Engineering an antibody Fv against a YciI family protein

The target is a YciI family protein from Steroidobacter.

Target sequence (residues cited without a prefix): MHMHKIGRRVLFRLSFAGAAAFLMRPFAAHSAEQAPPKASLYLAMYRPGPAWIEGQPTASQPLREHGRYILQLHLQGKLRLAGGFPEDGGAAVFEAESDAIAQSIIAADPAVTTGLMECTLRRWNVQDWDAIARRVK

Starting Fv (heavy chain H: and light chain L:, each numbered sequentially): VH: QVQLVQSGAEVKKPGASVKVSCKASGYTFTKHLMHWVRQAPGQGLEWMGYIYPKVGITEYNQKFKDRVTMTRDTSTSTVYMELSSLRSEDTAVYYCARLPDLEEGFDYWGQGTLVTVSS VL: DVVMTQSPLSLPVTLGQPASISCRSSQSLENDDGDAYLHWFQQRPGQSPRRLIYKVSKRASGVPDRFSGSGSGTDFTLKISRVEAEDVGVYYCSQLTQEPYTFGGGTKVEIK

In silico complex, binder last:
């Protein structure tokens, strides 16, 4: 399954911002309890695992359940982007509320549970470069 | 030399099940997908699904999803296809076929197994 | 589902003459990289299918050079430059670009 066909739709969902409620002016009534828990971004790096079919590209691997799993993350609003590398492997960027939750998401991925792929997971502090650019004028 | 040797012809009544075997030799059984394709008499070819023998992952054509089960035995290098709730329309020759890569297509085929479903 | 349409259904040919078989798909078979997973199989009478041409134009091992494939997008052609008696059989195209994988209805080549 070729994951980057879905990645364009995931990028449009990145515009979701629950934080809009926090931008209220000083005289606004404060309902701080309504703010969602902040999520962190995680970079998942996938590579061929022990069950990978040697000598075949990602498109030929039996990764349909993995593809459905990544699609589920997208439909839940958690996936920022994902795609395959030209030779093998791929990456996904997704939101999770903690390191433990992010690790559980990867551990349940069919690519990982079947051994088709192995995944390393890193928390990622993404900067808002548009905001930075505006400050430096 | 790659060989795919299938079990013998079967005659079944409507509503029964059939289980066809495909024994592979001449290559590393667990490193290639095995597909099943059928051919009704005088008709074209129809893809049924595949199994990845190393871990048992399957993917089925939606047409057969509720009636087909594919399994394997890595100790005998054999895949199995079971089709349940048989109808006369399921009368066909059933082939196993190896798929090394999507861009290379099915490179080796079994000899076929005729399954006849009749009252 | 991608529908594969072959023509003609029956193709009687005089020995030594060319044969041409058309395969059309209901949608483009090219993936994002521009590759089409369009394959051709030969089924001689009483035999299993045999891979003939893969990825549009590449001959499988052991296939004579009188067989060639061409095409792109939704239109593909298999040609036999000079038909021999051993070429009698049914020829199928298939696509593996999108599941479910599908086959053309077949073209029966006969010697007249």
């Amino acid at each position: 399954m070729h994951m980057h066909k879905i990645g364009r739709r995931v990028l449009f969902r990145l515009s979701f911002a629950g934080a809009a409620a926090f931008l209220m002016r000083p005289f606004a009534a404060h309902s701080a309890e309504q703010a969602p828990p902040k999520a962190s971004l995680y970079l998942a790096m996938y590579r061929p695992g022990p069950a990978w079919i040697e000598g075949q590209p990602t498109a030929s691997q039996p990764l349909r359940e993995h593809g459905r799993y990544i699609l589920q993350l997208h439909l839940q609003g958690k996936l920022r982007l994902a795609g395959g590398f030209p030779e093998d492997g791929g990456a996904a960027v997704f939101e999770a509320e903690s390191d433990a939750i992010a690790q559980s998401i990867i551990a349940a991925d069919p690519a990982v549970t079947t051994g088709l792929m192995e995944c390393t997971l890193r928390r990622w502090n993404v900067q808002d470069w548009d905001a930075i650019a505006r400050r430096v004028k | 030399q790659v060989q795919l040797v299938q079990s013998g012809a079967e005659v079944k009544k409507p509503g029964a099940s059939v289980k066809v075997s495909c024994k592979a030799s001449g290559y590393t059984f667990t490193k290639h997908l095995m597909h099943w394709v059928r051919q009704a008499p005088g008709q074209g070819l129809e893809w049924m699904g595949y199994i990845y023998p190393k871990v048992g992952i399957t993917e089925y054509n939606q047409k057969f999803k509720d009636r087909v089960t594919m399994t394997r035995d890595t100790s005998t290098s054999t895949v199995y296809m079971e089709l349940s709730s048989l109808r006369s329309e399921d009368t066909a020759v059933y082939y196993c076929a190896r798929l090394p890569d999507l861009e290379e297509g099915f490179d080796y085929w079994g000899q076929g197994t005729l399954v006849t479903v009749s009252s | 589902d991608v529908v594969m349409t072959q023509s003609p259904l029956s193709l009687p040919v005089t020995l030594g003459q060319p044969a041409s078989i058309s395969c059309r798909s209901s949608q483009s078979l090219e993936n994002d990289d521009g590759d089409a997973y369009l394959h051709w199989f030969q089924q001689r009478p009483g035999q299993s299918p045999r891979r003939l041409i893969y990825k549009v134009s590449k001959r499988a091992s052991g296939v004579p050079d009188r067989f060639s494939g061409s095409g792109s997008g939704t239109d593909f052609t298999l040609k036999i430059s000079r038909v021999e008696a051993e070429d009698v059989g049914v020829y199928y195209c298939s696509q593996l670009t999108q599941e479910p994988y599908t086959f053309g209805g077949g073209t029966k080549v006969e010697i007249k």

All structures and binding outcomes here are computed predictions, not laboratory measurements.

Variant 1. Changing H:tyrosine 52 to histidine and L:aspartate 32 to leucine is predicted to be severely damaging. H:Tyr52, in CDR-H2, hydrogen-bonds to the Ala51 backbone and lies against Ala51, Ile53, Pro62 and Leu116, whereas L:Asp32 has no lasting contact. The shorter, more polar histidine may fit this nonpolar patch poorly, but the variant cannot be placed reliably on the target.

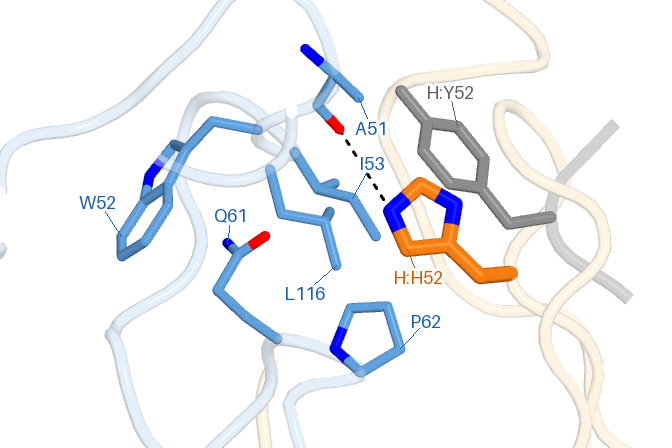
H:tyrosine 52 to histidine near Ala51, Ile53 and Pro62, with the old side chain gray, the new one orange and target residues blue. Throughout, dashed lines are the polar contacts of just the one model drawn; the text follows the consensus of the predictions, so the two can differ.

Variant 2. This variant changes H:lysine 31 to asparagine, L:asparagine 31 to aspartate, L:aspartate 32 to glutamine and L:aspartate 33 to glutamate. It outperforms the starting design in silico, and all four changes are kept. In CDR-H1, the lysine's salt bridge to Glu54 gives way to an asparagine that grazes Ile53 and Gln56. The CDR-L1 residues engage the target neither before nor after, so the contacts do not explain the gain.

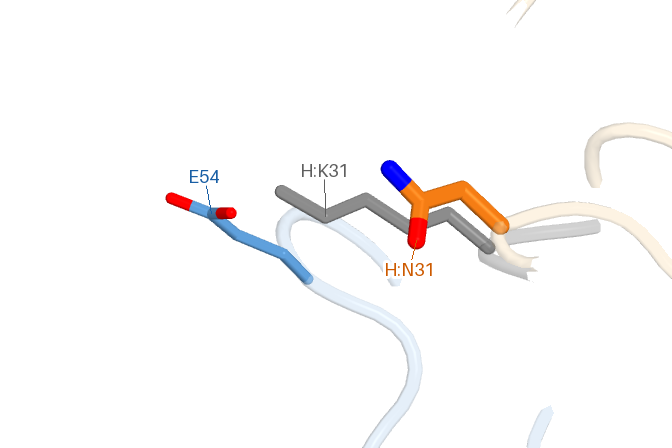
H:lysine 31 to asparagine, beside target Glu54.

Variant 3. With H:tyrosine 50 to arginine, H:tyrosine 52 to tryptophan, H:glutamate 59 to methionine and H:leucine 102 to isoleucine, the Fv greatly underperforms the best design so far in silico. No dependable binding geometry emerges. Methionine cannot keep the H:Glu59 salt bridge to Arg68, and arginine brings charge where H:Tyr50 rests on Pro62. Either could be responsible, as could the altered shapes at the other positions.

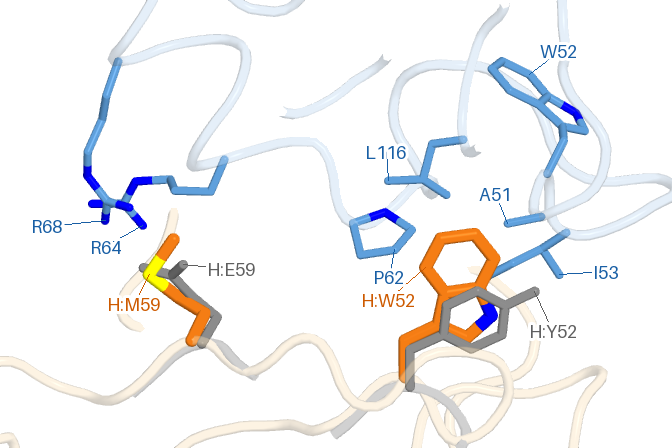
H:tyrosine 52 to tryptophan and H:glutamate 59 to methionine, overlaid on the earlier pose near target Ala51, Pro62, Arg64 and Arg68.

Variant 4. Combining H:asparagine 31 to arginine, H:tyrosine 50 to glycine, H:proline 100 to phenylalanine and L:glutamate 99 to arginine is predicted to be damaging. H:Arg31 recovers the Glu54 salt bridge, and H:Phe100 keeps the backbone hydrogen bond to Gln56. However, H:Gly50 loses Pro62, and in CDR-L3 the salt bridge to Arg64 becomes an encounter between positive charges. The binder shifts, and H:Glu59 loses its bridge to Arg68. Together these losses probably outweigh the recovered pairing.

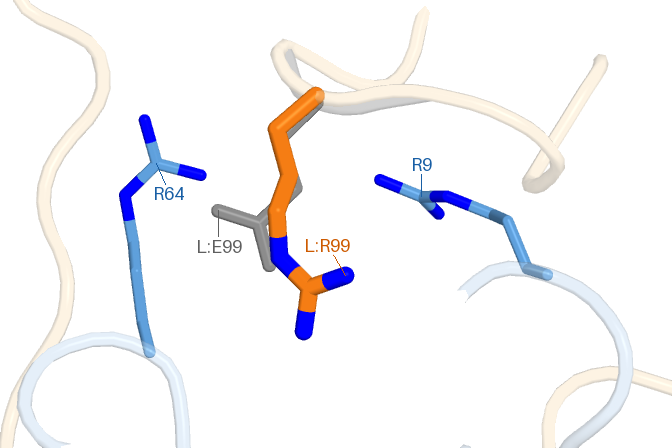
L:glutamate 99 to arginine near target Arg9 and Arg64, with the earlier binder overlaid on the new pose.

Variant 5. The changes are H:leucine 33 to phenylalanine, H:isoleucine 57 to tyrosine, H:leucine 99 to threonine and H:leucine 102 to tyrosine. The variant underperforms badly in silico, and its placement is uncertain. Beforehand, H:Leu33 meets Ile53 and Pro62, H:Ile57 covers Pro62, Thr114 and Leu116, and H:Leu102 lies on the helical Ala59 and Ser60, while H:Leu99 only skims Gln56. Aromatic rings may be too bulky for the closely fitted sites.

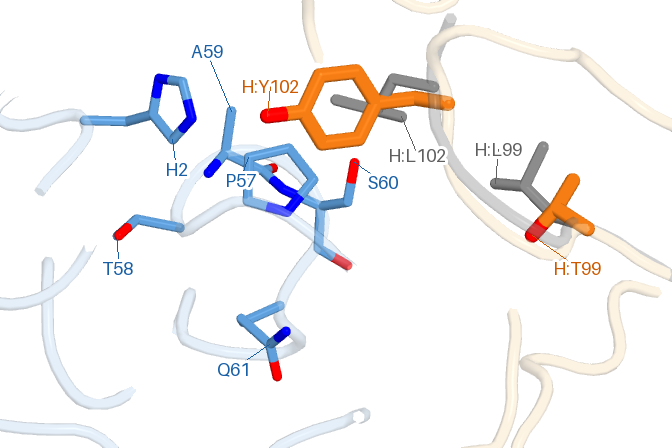
H:leucine 102 to tyrosine and H:leucine 99 to threonine, overlaid on the earlier pose near target Pro57, Ala59 and Ser60.

Variant 6. Pairing H:tyrosine 52 to asparagine with H:aspartate 101 to threonine is predicted to be highly damaging. Asparagine is probably too short to bond to Ala51 and cover Ile53 and Pro62 as tyrosine does. The CDR-H3 change also replaces a side chain lying against Gln56. The resulting complex is too uncertain to show new contacts.

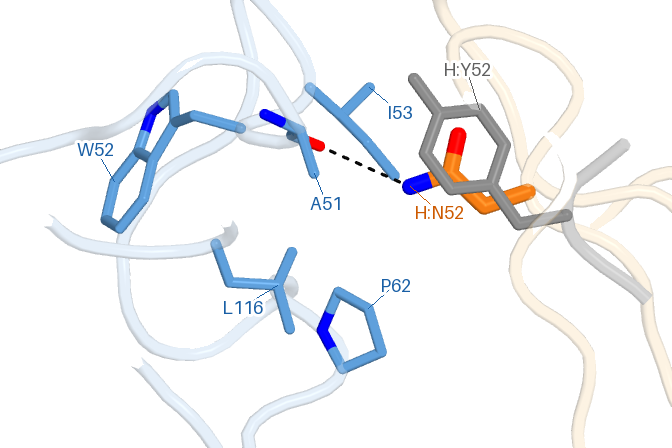
H:tyrosine 52 to asparagine, among target Ala51, Ile53, Pro62 and Leu116.

Variant 7. An Fv carrying H:isoleucine 57 to glutamine and H:proline 100 to glutamine underperforms in silico. H:Gln57 stays against Pro62 and gains a hydrogen bond to its backbone, but gives up Thr114 and Leu116. H:Gln100 preserves the backbone bond to Gln56. The new polar bond seems not to repay the lost hydrophobic contact, though removing proline may also loosen CDR-H3.

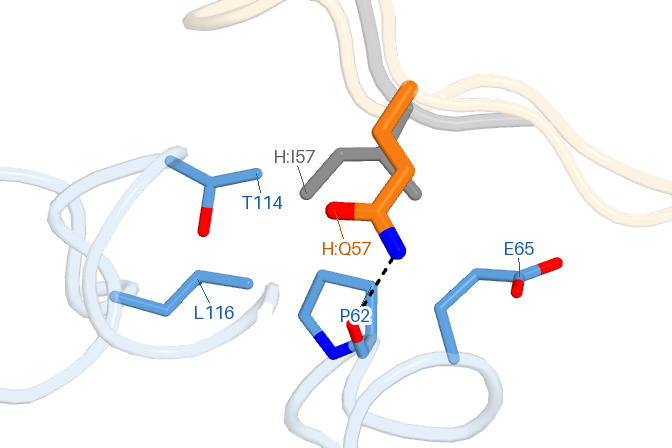
H:isoleucine 57 to glutamine near target Pro62, Thr114 and Leu116, with the earlier binder overlaid on the new pose.

Variant 8. Changing H:aspartate 101 to glycine and L:glutamate 30 to leucine is predicted to be strongly advantageous, and both changes are carried forward. Where the aspartate lies against Gln56, glycine only brushes Gln56 and Ser60. Neither L:Glu30 nor L:Leu30 holds a target contact, but nearby L:Glu33 now meets Pro86. A more flexible CDR-H3 or reduced negative charge may help the loops settle, although neither change can be credited alone.

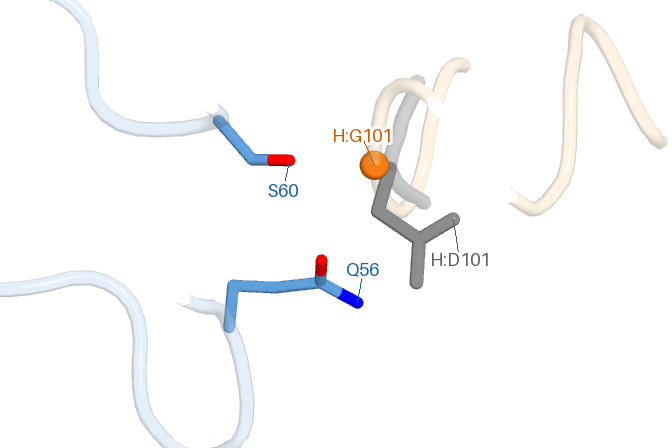
H:aspartate 101 to glycine, beside target Gln56 and Ser60.

Variant 9. This variant combines H:leucine 33 to aspartate, H:tyrosine 52 to glutamine, H:lysine 54 to leucine and H:glycine 101 to arginine. In silico it underperforms the best design so far by a wide margin, with no trustworthy pose. Ile53 and Pro62 are offered a carboxylate and an amide in place of leucine and a ring, a likely mismatch. Replacing H:Lys54 beside Ala51, or crowding CDR-H3 with arginine, may add to the cost.

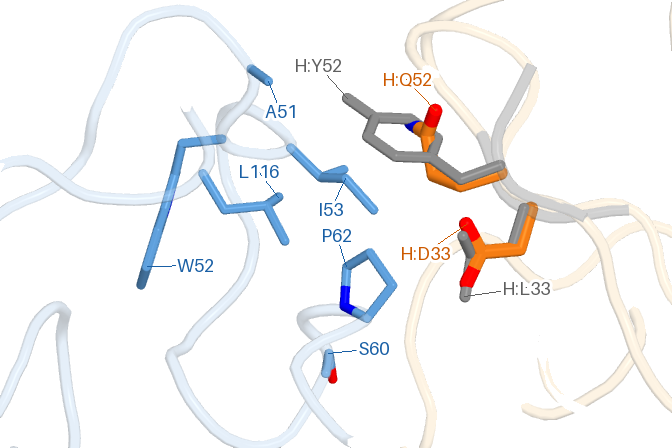
H:tyrosine 52 to glutamine and H:leucine 33 to aspartate, overlaid on the earlier pose near target Ala51, Ile53 and Pro62.

Variant 10. Together, H:valine 55 to isoleucine and H:isoleucine 57 to methionine are predicted to be damaging. H:Val55 only just reaches Ala51 and Thr114, whereas H:Ile55 sits against Thr114 and Leu116. H:Met57 retains Pro62, Thr114 and Leu116. These contacts leave the decline unexplained, though methionine's greater flexibility could carry a cost.

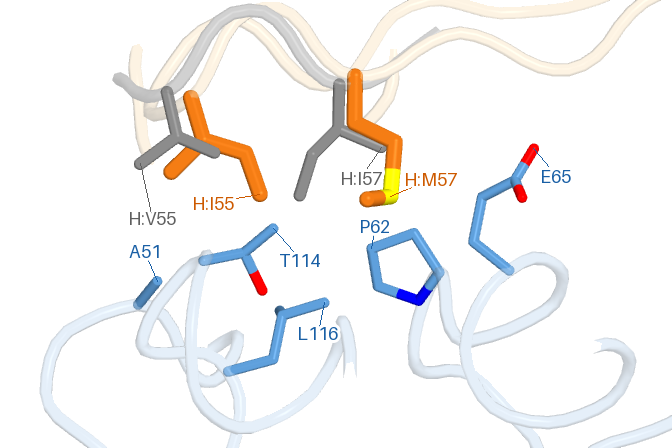
H:isoleucine 57 to methionine and H:valine 55 to isoleucine, near target Pro62, Thr114 and Leu116.

Variant 11. The combination of H:asparagine 31 to proline, H:leucine 33 to methionine, H:lysine 54 to valine and H:proline 100 to threonine is predicted to be very damaging. The original residues lie along the target loop residues Ala51, Ile53, Gln56 and Pro62, but their replacements cannot be located with confidence. Adding one proline and removing another could reshape both CDR-H1 and CDR-H3.

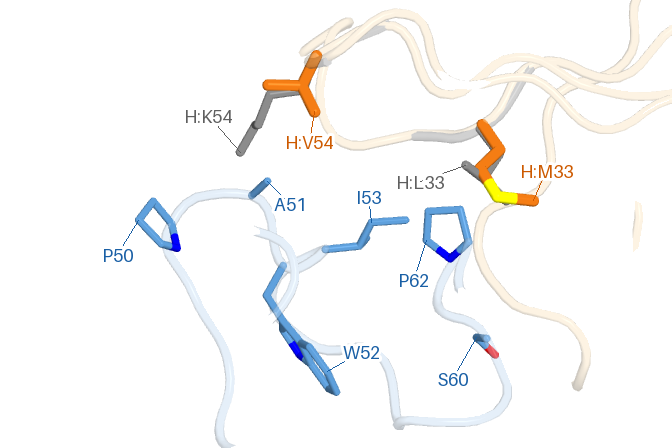
H:leucine 33 to methionine and H:lysine 54 to valine, overlaid on the earlier pose near target Ala51, Ile53 and Pro62.

Variant 12. With H:tyrosine 52 to leucine and H:glutamate 59 to tyrosine, the design underperforms heavily in silico. H:Leu52 still covers Ile53 and Pro62 but lacks the hydrogen bond to Ala51. H:Tyr59 hydrogen-bonds to Arg64 but forfeits the Arg68 salt bridge. The binder moves, bringing H:Asn31 onto Ile53 and H:Val55 onto Ala51 while drawing H:Leu33 off Pro62 and L:Glu33 off Pro86. The new contacts appear to be poor substitutes for the original polar ones.

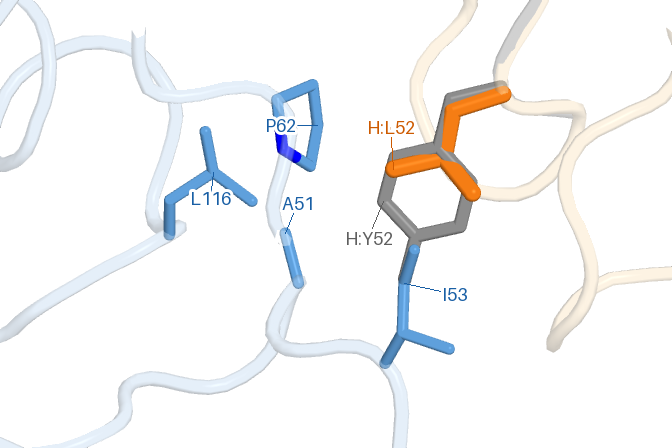
H:tyrosine 52 to leucine near target Ala51, Ile53 and Pro62, with the earlier binder overlaid on the new pose.

Variant 13. Changing H:leucine 33 to glycine and L:glutamate 99 to threonine is predicted to be severely damaging, and leaves the binding mode unresolved. Glycine has no side chain to offer Ile53 and Pro62, and neutral threonine cannot form a salt bridge with Arg64. Either loss, or both, could account for the result.

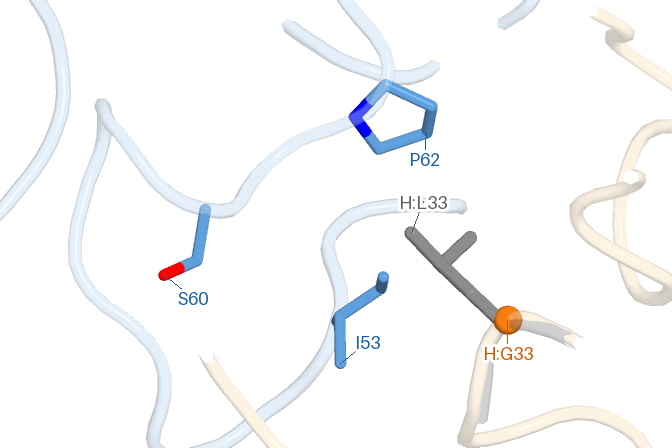
H:leucine 33 to glycine, overlaid on the earlier pose near target Ile53, Ser60 and Pro62.

Variant 14. This variant brings together H:proline 100 to leucine, H:glycine 101 to aspartate, H:glutamate 104 to serine and L:glutamate 33 to phenylalanine. It greatly underperforms in silico. H:Leu100 keeps the backbone bond to Gln56 and H:Asp101 again rests on that residue, while H:Ser104 loses the glutamate's faint contact with it. The pose shifts, and L:Phe33 leaves Pro86 to graze Arg8. Undoing part of variant 8 plausibly contributes.

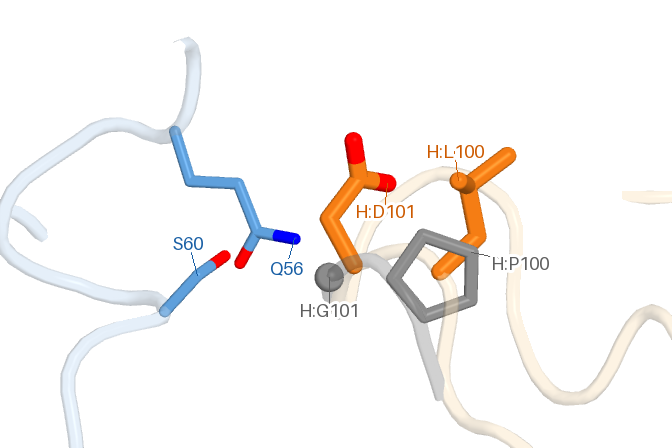
H:proline 100 to leucine and H:glycine 101 to aspartate near target Gln56 and Ser60, with the earlier binder overlaid on the new pose.

The best design overall is variant 8, which far outperforms the start in silico and has a confidently modelled interface. It carries H:Asn31, L:Asp31, L:Gln32 and L:Glu33 from variant 2, plus H:Gly101 and L:Leu30.

Final sequence: VH: QVQLVQSGAEVKKPGASVKVSCKASGYTFTNHLMHWVRQAPGQGLEWMGYIYPKVGITEYNQKFKDRVTMTRDTSTSTVYMELSSLRSEDTAVYYCARLPGLEEGFDYWGQGTLVTVSS VL: DVVMTQSPLSLPVTLGQPASISCRSSQSLLDQEGDAYLHWFQQRPGQSPRRLIYKVSKRASGVPDRFSGSGSGTDFTLKISRVEAEDVGVYYCSQLTQEPYTFGGGTKVEIK

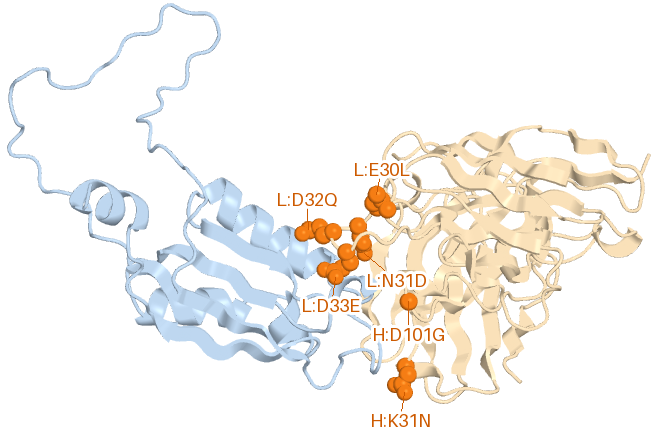
The final complex, with the target pale blue, the binder pale orange and side chains that differ from the start as orange spheres.

Against this target, the predictions favor close nonpolar contact around Pro62, extending to Ile53, Thr114 and Leu116. Branched aliphatic side chains supply it at H:Leu33 and H:Ile57, and aromatic rings at H:Tyr50 and H:Tyr52, with H:Tyr52 also hydrogen-bonding to the Ala51 backbone. They favor acids at H:Glu59 and L:Glu99, opposite the helical Arg68 and Arg64 respectively. In CDR-H3, the preferred arrangement has a glycine between H:Pro100 and H:Leu102, which make backbone hydrogen bonds to Gln56 and Ser60, while in CDR-L1 L:Glu33 reaches Pro86.

The predictions disfavor replacing H:Tyr52, putting polar, bulkier or much smaller residues into the nonpolar cluster, and neutralizing or reversing the acids that face the arginines. Because every variant combines changes, these preferences for individual positions remain inferences. The predicted gains come from variants that leave this core intact and alter the loop positions around it.